User: The target is a DUF7674 domain-containing protein from Fluviicola.

Target sequence: MMRNRNNYRRMNHLAELTKQYVLKGNFKRVNDCFAIAEHQLRTGSSEMKNAVVNGFLFSYSCFMEMNRAALNIPLPELLEKEYVKQVNAFGV

Starting minibinder: MSEKEREVEEAIEFMADVAEDIVRDFPPEKQPKARKELEELLKEHAGLIKKAAKEKGLSLEELKRILDDILQDFLGGVMKIVRKLA

Predicted complex (target, then binder):
Amino acid sequence: MMRNRNNYRRMNHLAELTKQYVLKGNFKRVNDCFAIAEHQLRTGSSEMKNAVVNGFLFSYSCFMEMNRAALNIPLPELLEKEYVKQVNAFGV
Amino acid sequence: MSEKEREVEEAIEFMADVAEDIVRDFPPEKQPKARKELEELLKEHAGLIKKAAKEKGLSLEELKRILDDILQDFLGGVMKIVRKLA
Repeated sequence: MMRNRNNYRRMNHLAELTKQYVLKGNFKRVNDCFAIAEHQLRTGSSEMKNAVVNGFLFSYSCFMEMNRAALNIPLPELLEKEYVKQVNAFGV
Repeated sequence: MSEKEREVEEAIEFMADVAEDIVRDFPPEKQPKARKELEELLKEHAGLIKKAAKEKGLSLEELKRILDDILQDFLGGVMKIVRKLA
């Protein structure tokens, strides 16, 4: 569902903040950002859940491919499940 | 504008947003090549979306499903470019 571009932009902005915290080594704030995204996966509308997957997680996944420090930071359970599903769907 | 036209515009804007966001994540020295490859991917998939929108007899829901498939293929292409250039 592409109707709610605002939800995409909000989740993409959350991904950008997360990336900046990774680069600064502020792992407490990285985990805070993950918790916000997981809350929306658990309780958000289907439009917001799509924004988490396609805005936040896709963007952060690409960042992980570019930055090994990010690869070493464990994703929480729901984000990890979506990450594995996404990678399998892309055939990467 | 019609609902179909809105869906097409939103899909293309989404892909453009993704491409711009991903280019910014590359180191500056890699950004020109990343931009070139992502813009070519964007142009290809925007063309597929516009072609799908011209298909006669599609319901709005059928168009949305086709666009979702094209968008998923686009995201897979983005990830492949990232893995190649990273």

Advisor: All structures here are predicted, and every effect on binding comes from a calculation on the modelled interface, not from an experiment.

User: The first step makes V18I and K80E in the binder. V18, in helix 1, rests against the target's Y8 and F58, and K80, in helix 3, against its V92. What happens?

Advisor: The design ranks far worse, so the starting sequence remains the reference, the best design so far. I18 keeps the same partners, but E80 loses the target's V92, as does the binder's M79. A weaker hold on that end of the target may be responsible, though the two substitutions are not separated.

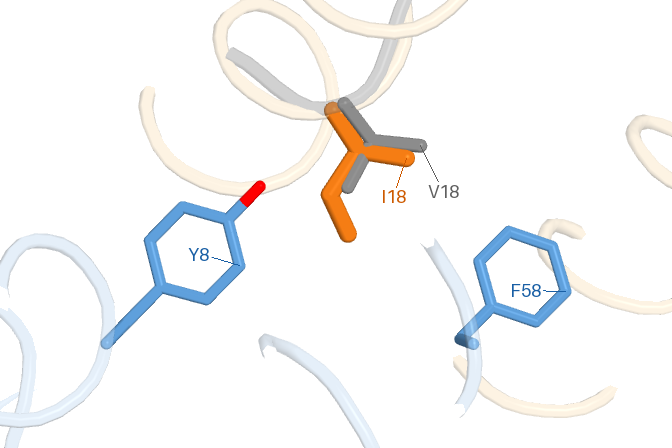
V18I beside the target's Y8 and F58, with the old side chain gray, the new one orange and target residues blue. Throughout, dashed lines are the polar contacts of just the one model drawn; the description keeps to bonds found in a majority of the models.

User: What about D17E with D21Q, both in helix 1? D17 forms salt bridges with the target's R5 and R9 and touches Y8, while D21 hydrogen-bonds to Y8 and N12.

Advisor: Predicted affinity increases, and this becomes the reference. E17 keeps the salt bridges, and Q21 hydrogen-bonds to the target's N12, E16 and S59. Both leave Y8, and the binder's V18 loosens from F58. Longer side chains may suit this polar patch, and glutamine can donate hydrogen bonds where aspartate only accepts them, but the credit belongs to the pair.

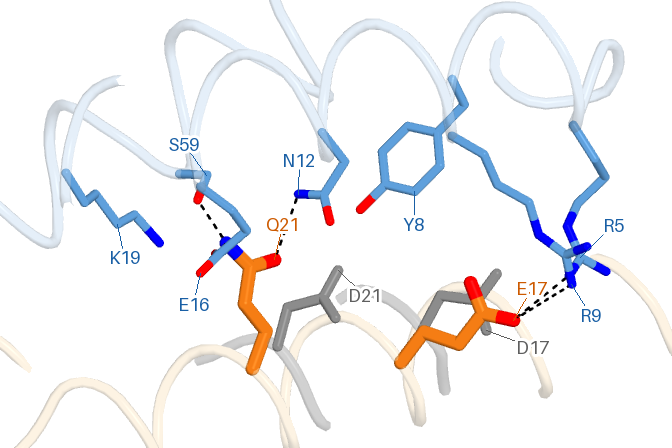
D17E and D21Q with the target's R5, Y8, R9, N12, E16, K19 and S59.

User: And E7Y with L75V? The binder's E7 has no lasting partner on the target, while L75, in helix 3, lies against the target's F58 and F90.

Advisor: That ranks far worse and is dropped. Y7 reaches the target's M2 and V75 still meets both rings, but the binder's F14 loses Y8, and its K80 and R83 lose contacts with V92. Valine is shorter and less favorable in helices, so it may seat helix 3 poorly, although Y7 could also contribute.

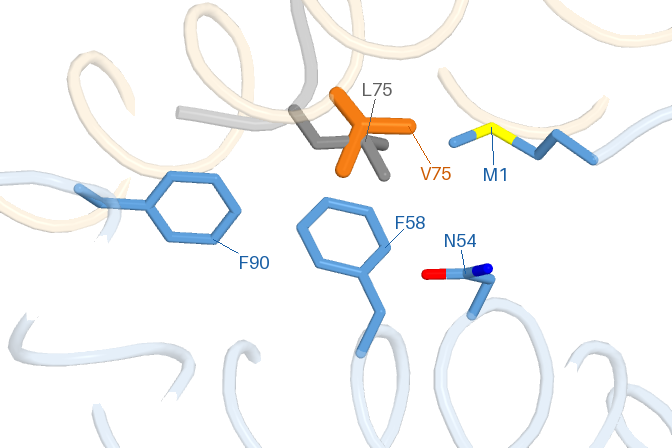
L75V with the target's M1, N54, F58 and F90.

User: Next come F14L and R65K. F14, in helix 1, contacts the target's M2 and Y8, and R65, in helix 3, makes no regular contact.

Advisor: The pair ranks better and is carried forward. L14 keeps only Y8, and K65 stays off the target. The binder's Q72 gains a hydrogen bond to the target's N54, while M79 loses S61 and C62. A smaller hydrophobic residue may let the helices settle differently, but the contacts give no clear explanation.

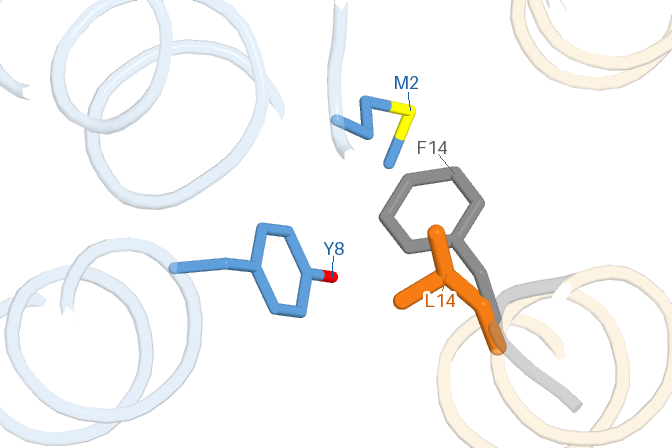
F14L beside the target's M2 and Y8.

User: The binder's E10, in helix 1, only grazes the target's R5. What does E10D do?

Advisor: Predicted affinity is essentially unchanged, and the reference stays. D10 does form a salt bridge with R5, but an exposed charge pair competes with water, which may be why it adds so little.

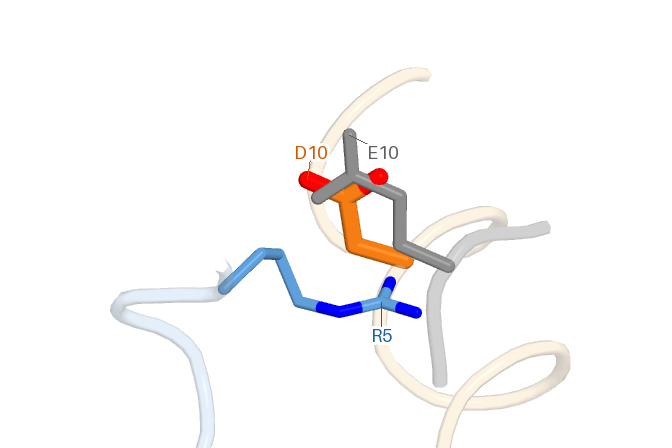
E10D beside the target's R5.

User: How about E10Q at that same position, together with K80N, where the lysine touches the target's V92?

Advisor: Predicted affinity decreases, so neither is kept. Q10 just brushes the target's R3, and N80 loses V92. The binder's M79 regains S61 and C62 but also leaves V92. Asparagine lacks lysine's long nonpolar stem, which could matter here, as could the charge lost at position 10.

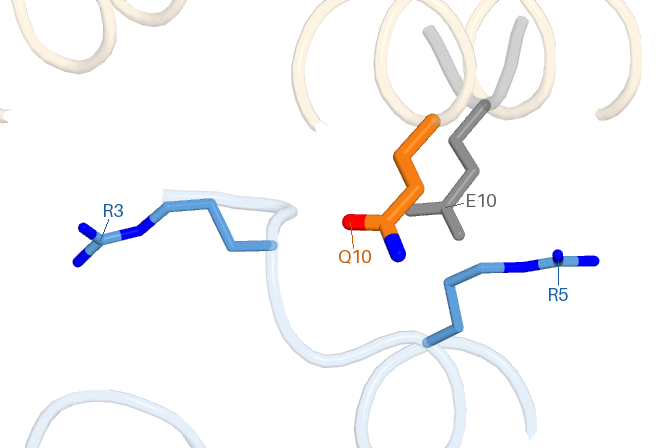
E10Q with the target's R3 and R5.

User: V78, in the binder's helix 3, sits against the target's F58. How does V78T fare?

Advisor: It ranks about the same and is not adopted. T78 still meets F58, although the binder's D68 loses a hydrogen bond to the backbone of the target's M1. Threonine has nearly the shape of valine, which probably preserves the fit.

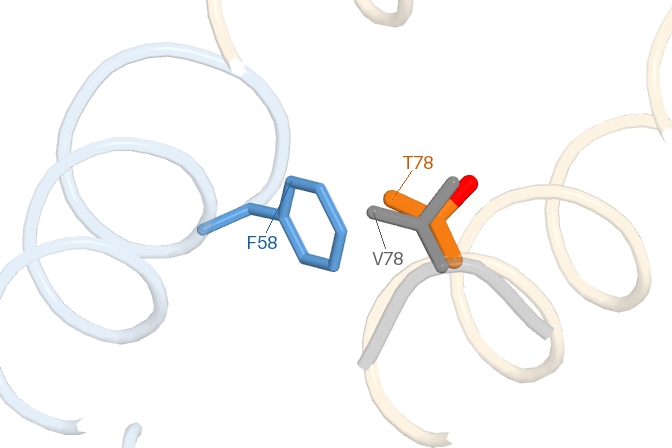
V78T beside the target's F58.

User: What of L75R, replacing the leucine that lies against the target's F58 and F90?

Advisor: This ranks better, and the reference now carries it. R75 keeps both rings and also reaches the target's N54. The binder's I22 picks up M66, while its D68 and Q72 lose their hydrogen bonds to M1 and N54. Arginine's long stem can probably do the leucine's job while its flat, charged tip extends toward more polar surroundings. Because the substitution comes alone, the gain is its own.

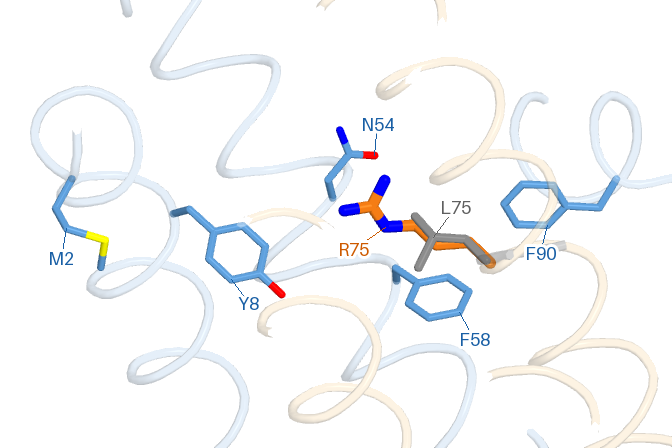
L75R with the target's M2, Y8, N54, F58 and F90.

User: And E3D? The binder's E3, early in helix 1, has no stable contact with the target.

Advisor: The ranking holds level, so E3 stays. D3 finds no partner either, as one might expect from swapping acids outside the interface.

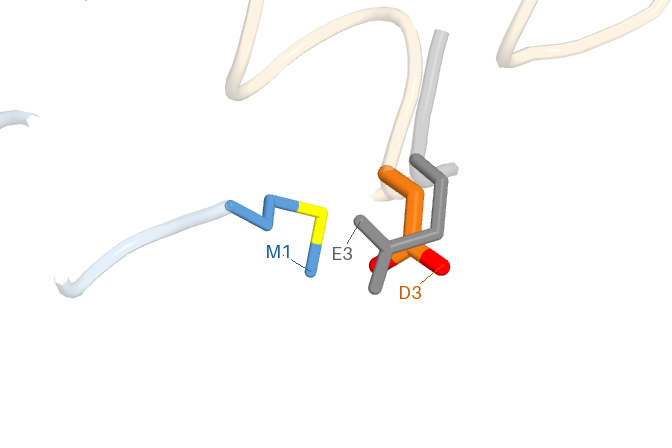
E3D with the target's M1.

User: Now D25V with K64Q. D25, in helix 1, forms a salt bridge with the target's K19 and touches M66, but lies near the negative E16. K64, in helix 3, lies near the target's positive R3.

Advisor: The result ranks worse and is set aside. V25 contacts the target's F63 and M66, and Q64 meets M1. Both like-charge pairings disappear, but so do the K19 salt bridge and the contact between the binder's I22 and M66. Those losses may outweigh the relief, though K64Q could share the blame.

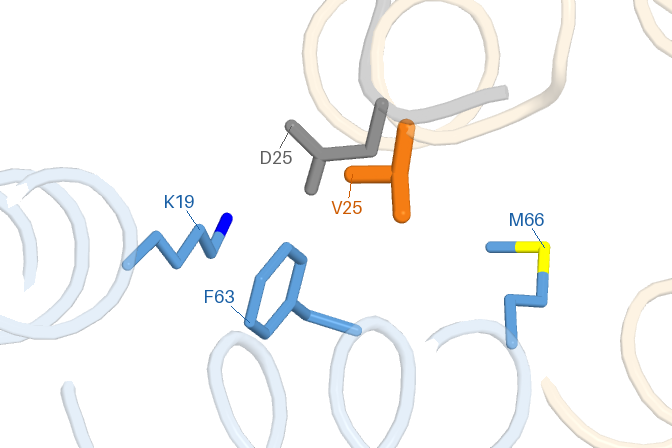
D25V with the target's K19, F63 and M66.

User: What if that aspartate, paired with the target's K19, changes through D25I, along with V82R? V82, in helix 3, nestles against the target's C62 and M66.

Advisor: Predicted affinity decreases sharply, and the reference stands. I25 touches the target's C62, F63 and M66, while R82 keeps the valine's partners and adds a salt bridge to E65. However, the K19 bridge is gone, the binder's I22 loses M66, and its M79 and K80 lose V92. The bulkier pair may crowd the M66 patch and displace their neighbors.

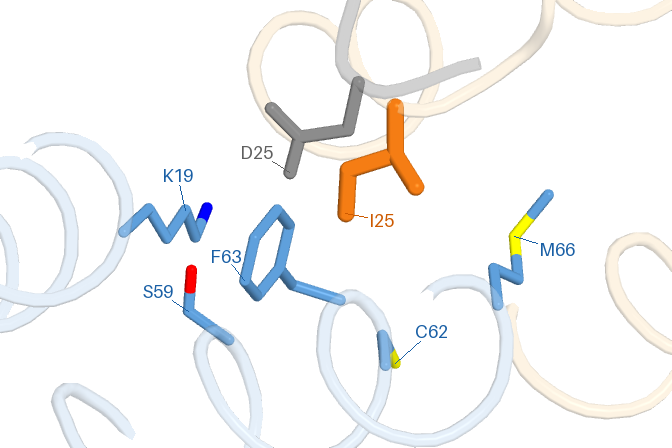
D25I with the target's K19, S59, C62, F63 and M66.

User: In the current reference, the backbone of the binder's E10 hydrogen-bonds to the target's R5. What comes of E10W?

Advisor: There is no real change in rank, and it is not kept. W10 lies against the target's M2 and R5, and the binder's E13 forms a salt bridge with R5. This edge of the interface seems to accept very different side chains without rewarding them.

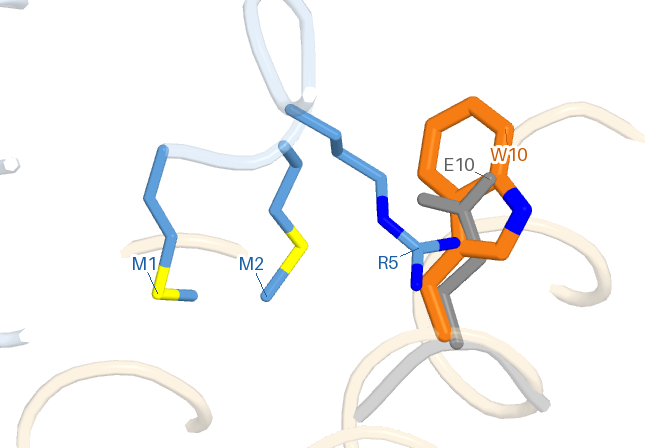
E10W with the target's M1, M2 and R5.

User: Consider E7W with K80Y. The binder's E7 now skims the target's R3, and K80 still touches its V92.

Advisor: Predicted affinity stays about level, leaving the reference in place. W7 and the binder's L71 meet the target's M1, and the binder's A86 meets M66. Y80 only just reaches V92, but M79 keeps hold of it. That may be why this change at position 80 is tolerated, unless W7 offsets a loss.

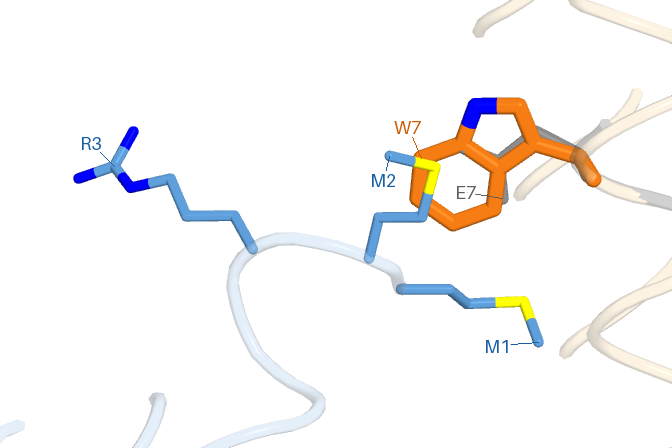
E7W with the target's M1, M2 and R3.

User: What about E3V with V18I? The binder's E3 is off the target, and V18 now makes only glancing contact with the target's Y8 and F58.

Advisor: The two rank about even with the reference and are not retained. V3 touches nothing, I18 remains marginal, and the binder's A86 gains the target's M66. This suggests that K80E drove the drop in the first step, although the surrounding sequence has changed since.

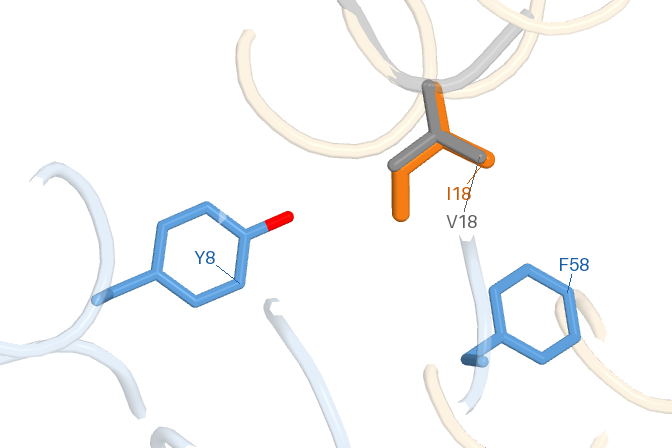
V18I beside the target's Y8 and F58.

User: And L14S with D25F? The binder's L14 leans on the target's R5 and Y8, and D25 has its salt bridge to K19 and its contact with M66.

Advisor: This ranks far worse and is discarded. S14 loses touch with the target. F25 spreads over the target's K19, C62, F63 and M66 but cannot form the salt bridge, and the binder's Q21 and I22 lose N12 and M66. Helix 3 gains contacts, apparently too little to make up for a loosened helix 1. Either substitution could be costly.

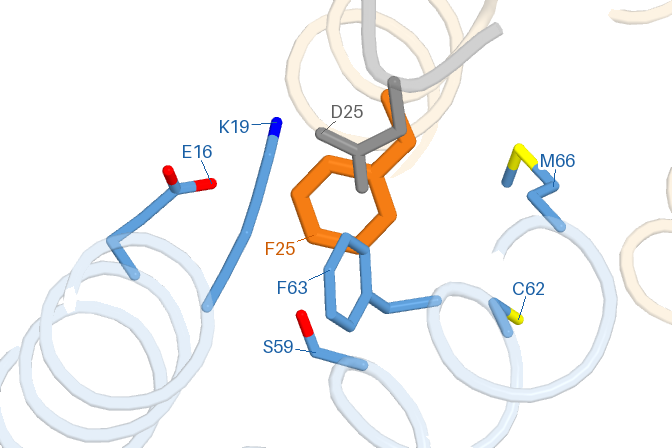
D25F with the target's E16, K19, S59, C62, F63 and M66.

User: The binder's I22, in helix 1, rests on the target's C62 and M66. What does I22T do?

Advisor: Predicted affinity hardly moves, and I22 stays. T22 loses C62 and only brushes M66, while the binder's A86 moves against M66. Other residues around that methionine may cover for the smaller side chain.

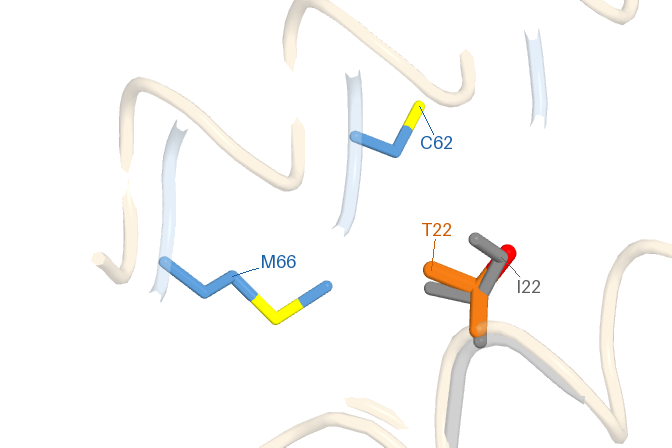
I22T with the target's C62 and M66.

User: How do G76L and K80N fare together? In helix 3, G76 lies just within reach of the target's F90, and K80 touches its V92.

Advisor: They rank worse, so the reference is unchanged. L76 contacts the target's F90, but the binder's R75 loses that ring, N80 and M79 both lose V92, and I22 loses M66. New contacts elsewhere do not appear to compensate. Leucine may displace the arginine, though the loss of V92 also echoes the earlier K80N design.

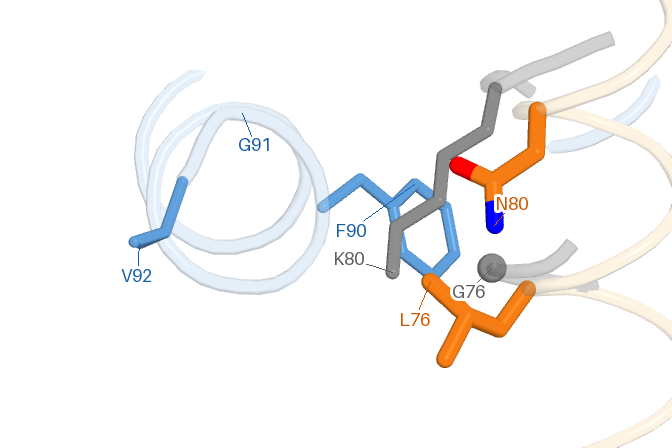
G76L and K80N with the target's F90, G91 and V92.

User: Which design is best overall?

Advisor: The one carrying F14L, D17E, D21Q, R65K and L75R. It ranks far better than the start, and its predicted interface is confident.

Final sequence: MSEKEREVEEAIELMAEVAEQIVRDFPPEKQPKARKELEELLKEHAGLIKKAAKEKGLSLEELKKILDDILQDFRGGVMKIVRKLA

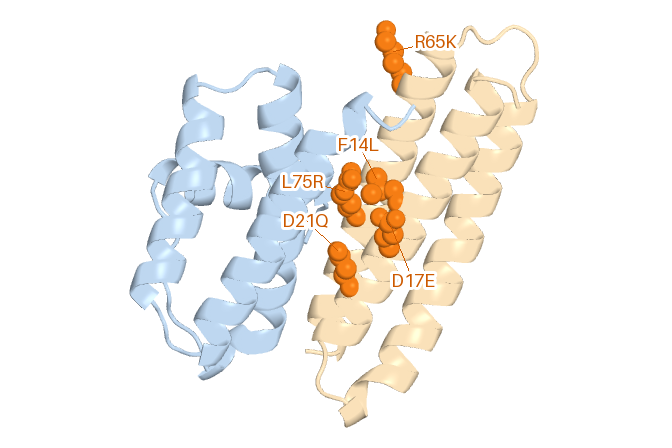
The final complex, with the target pale blue, the binder pale orange and side chains that differ from the start as orange spheres.

User: So what does this target want from a binder?

Advisor: On helix 1, the predictions favor leucine at 14 against the target's Y8, glutamate at 17 for its R9, glutamine at 21 for its N12, and aspartate at 25 for its K19. Each was tested only alongside another substitution, so their individual roles are inferred.

On helix 3, the clearest preference is arginine at 75, spanning the target's N54, F58 and F90. The favored design also sets a compact side chain at 78 against F58, M79 against F58, F90 and V92, and K80 against V92, with R83 forming a salt bridge to E65. The binder's I22, F26 and V82 give nonpolar cover to the target's M66.

The predictions argue against hydrophobic replacements at 25 and against changes that pull M79 off the target's V92, including the designs with glutamate or asparagine at 80. Serine at 14, valine at 75, leucine at 76 and arginine at 82 also appear only in poorer designs, always with a second substitution. Extra contacts near the target's N-terminus, from binder positions 7 and 10, bring no predicted gain.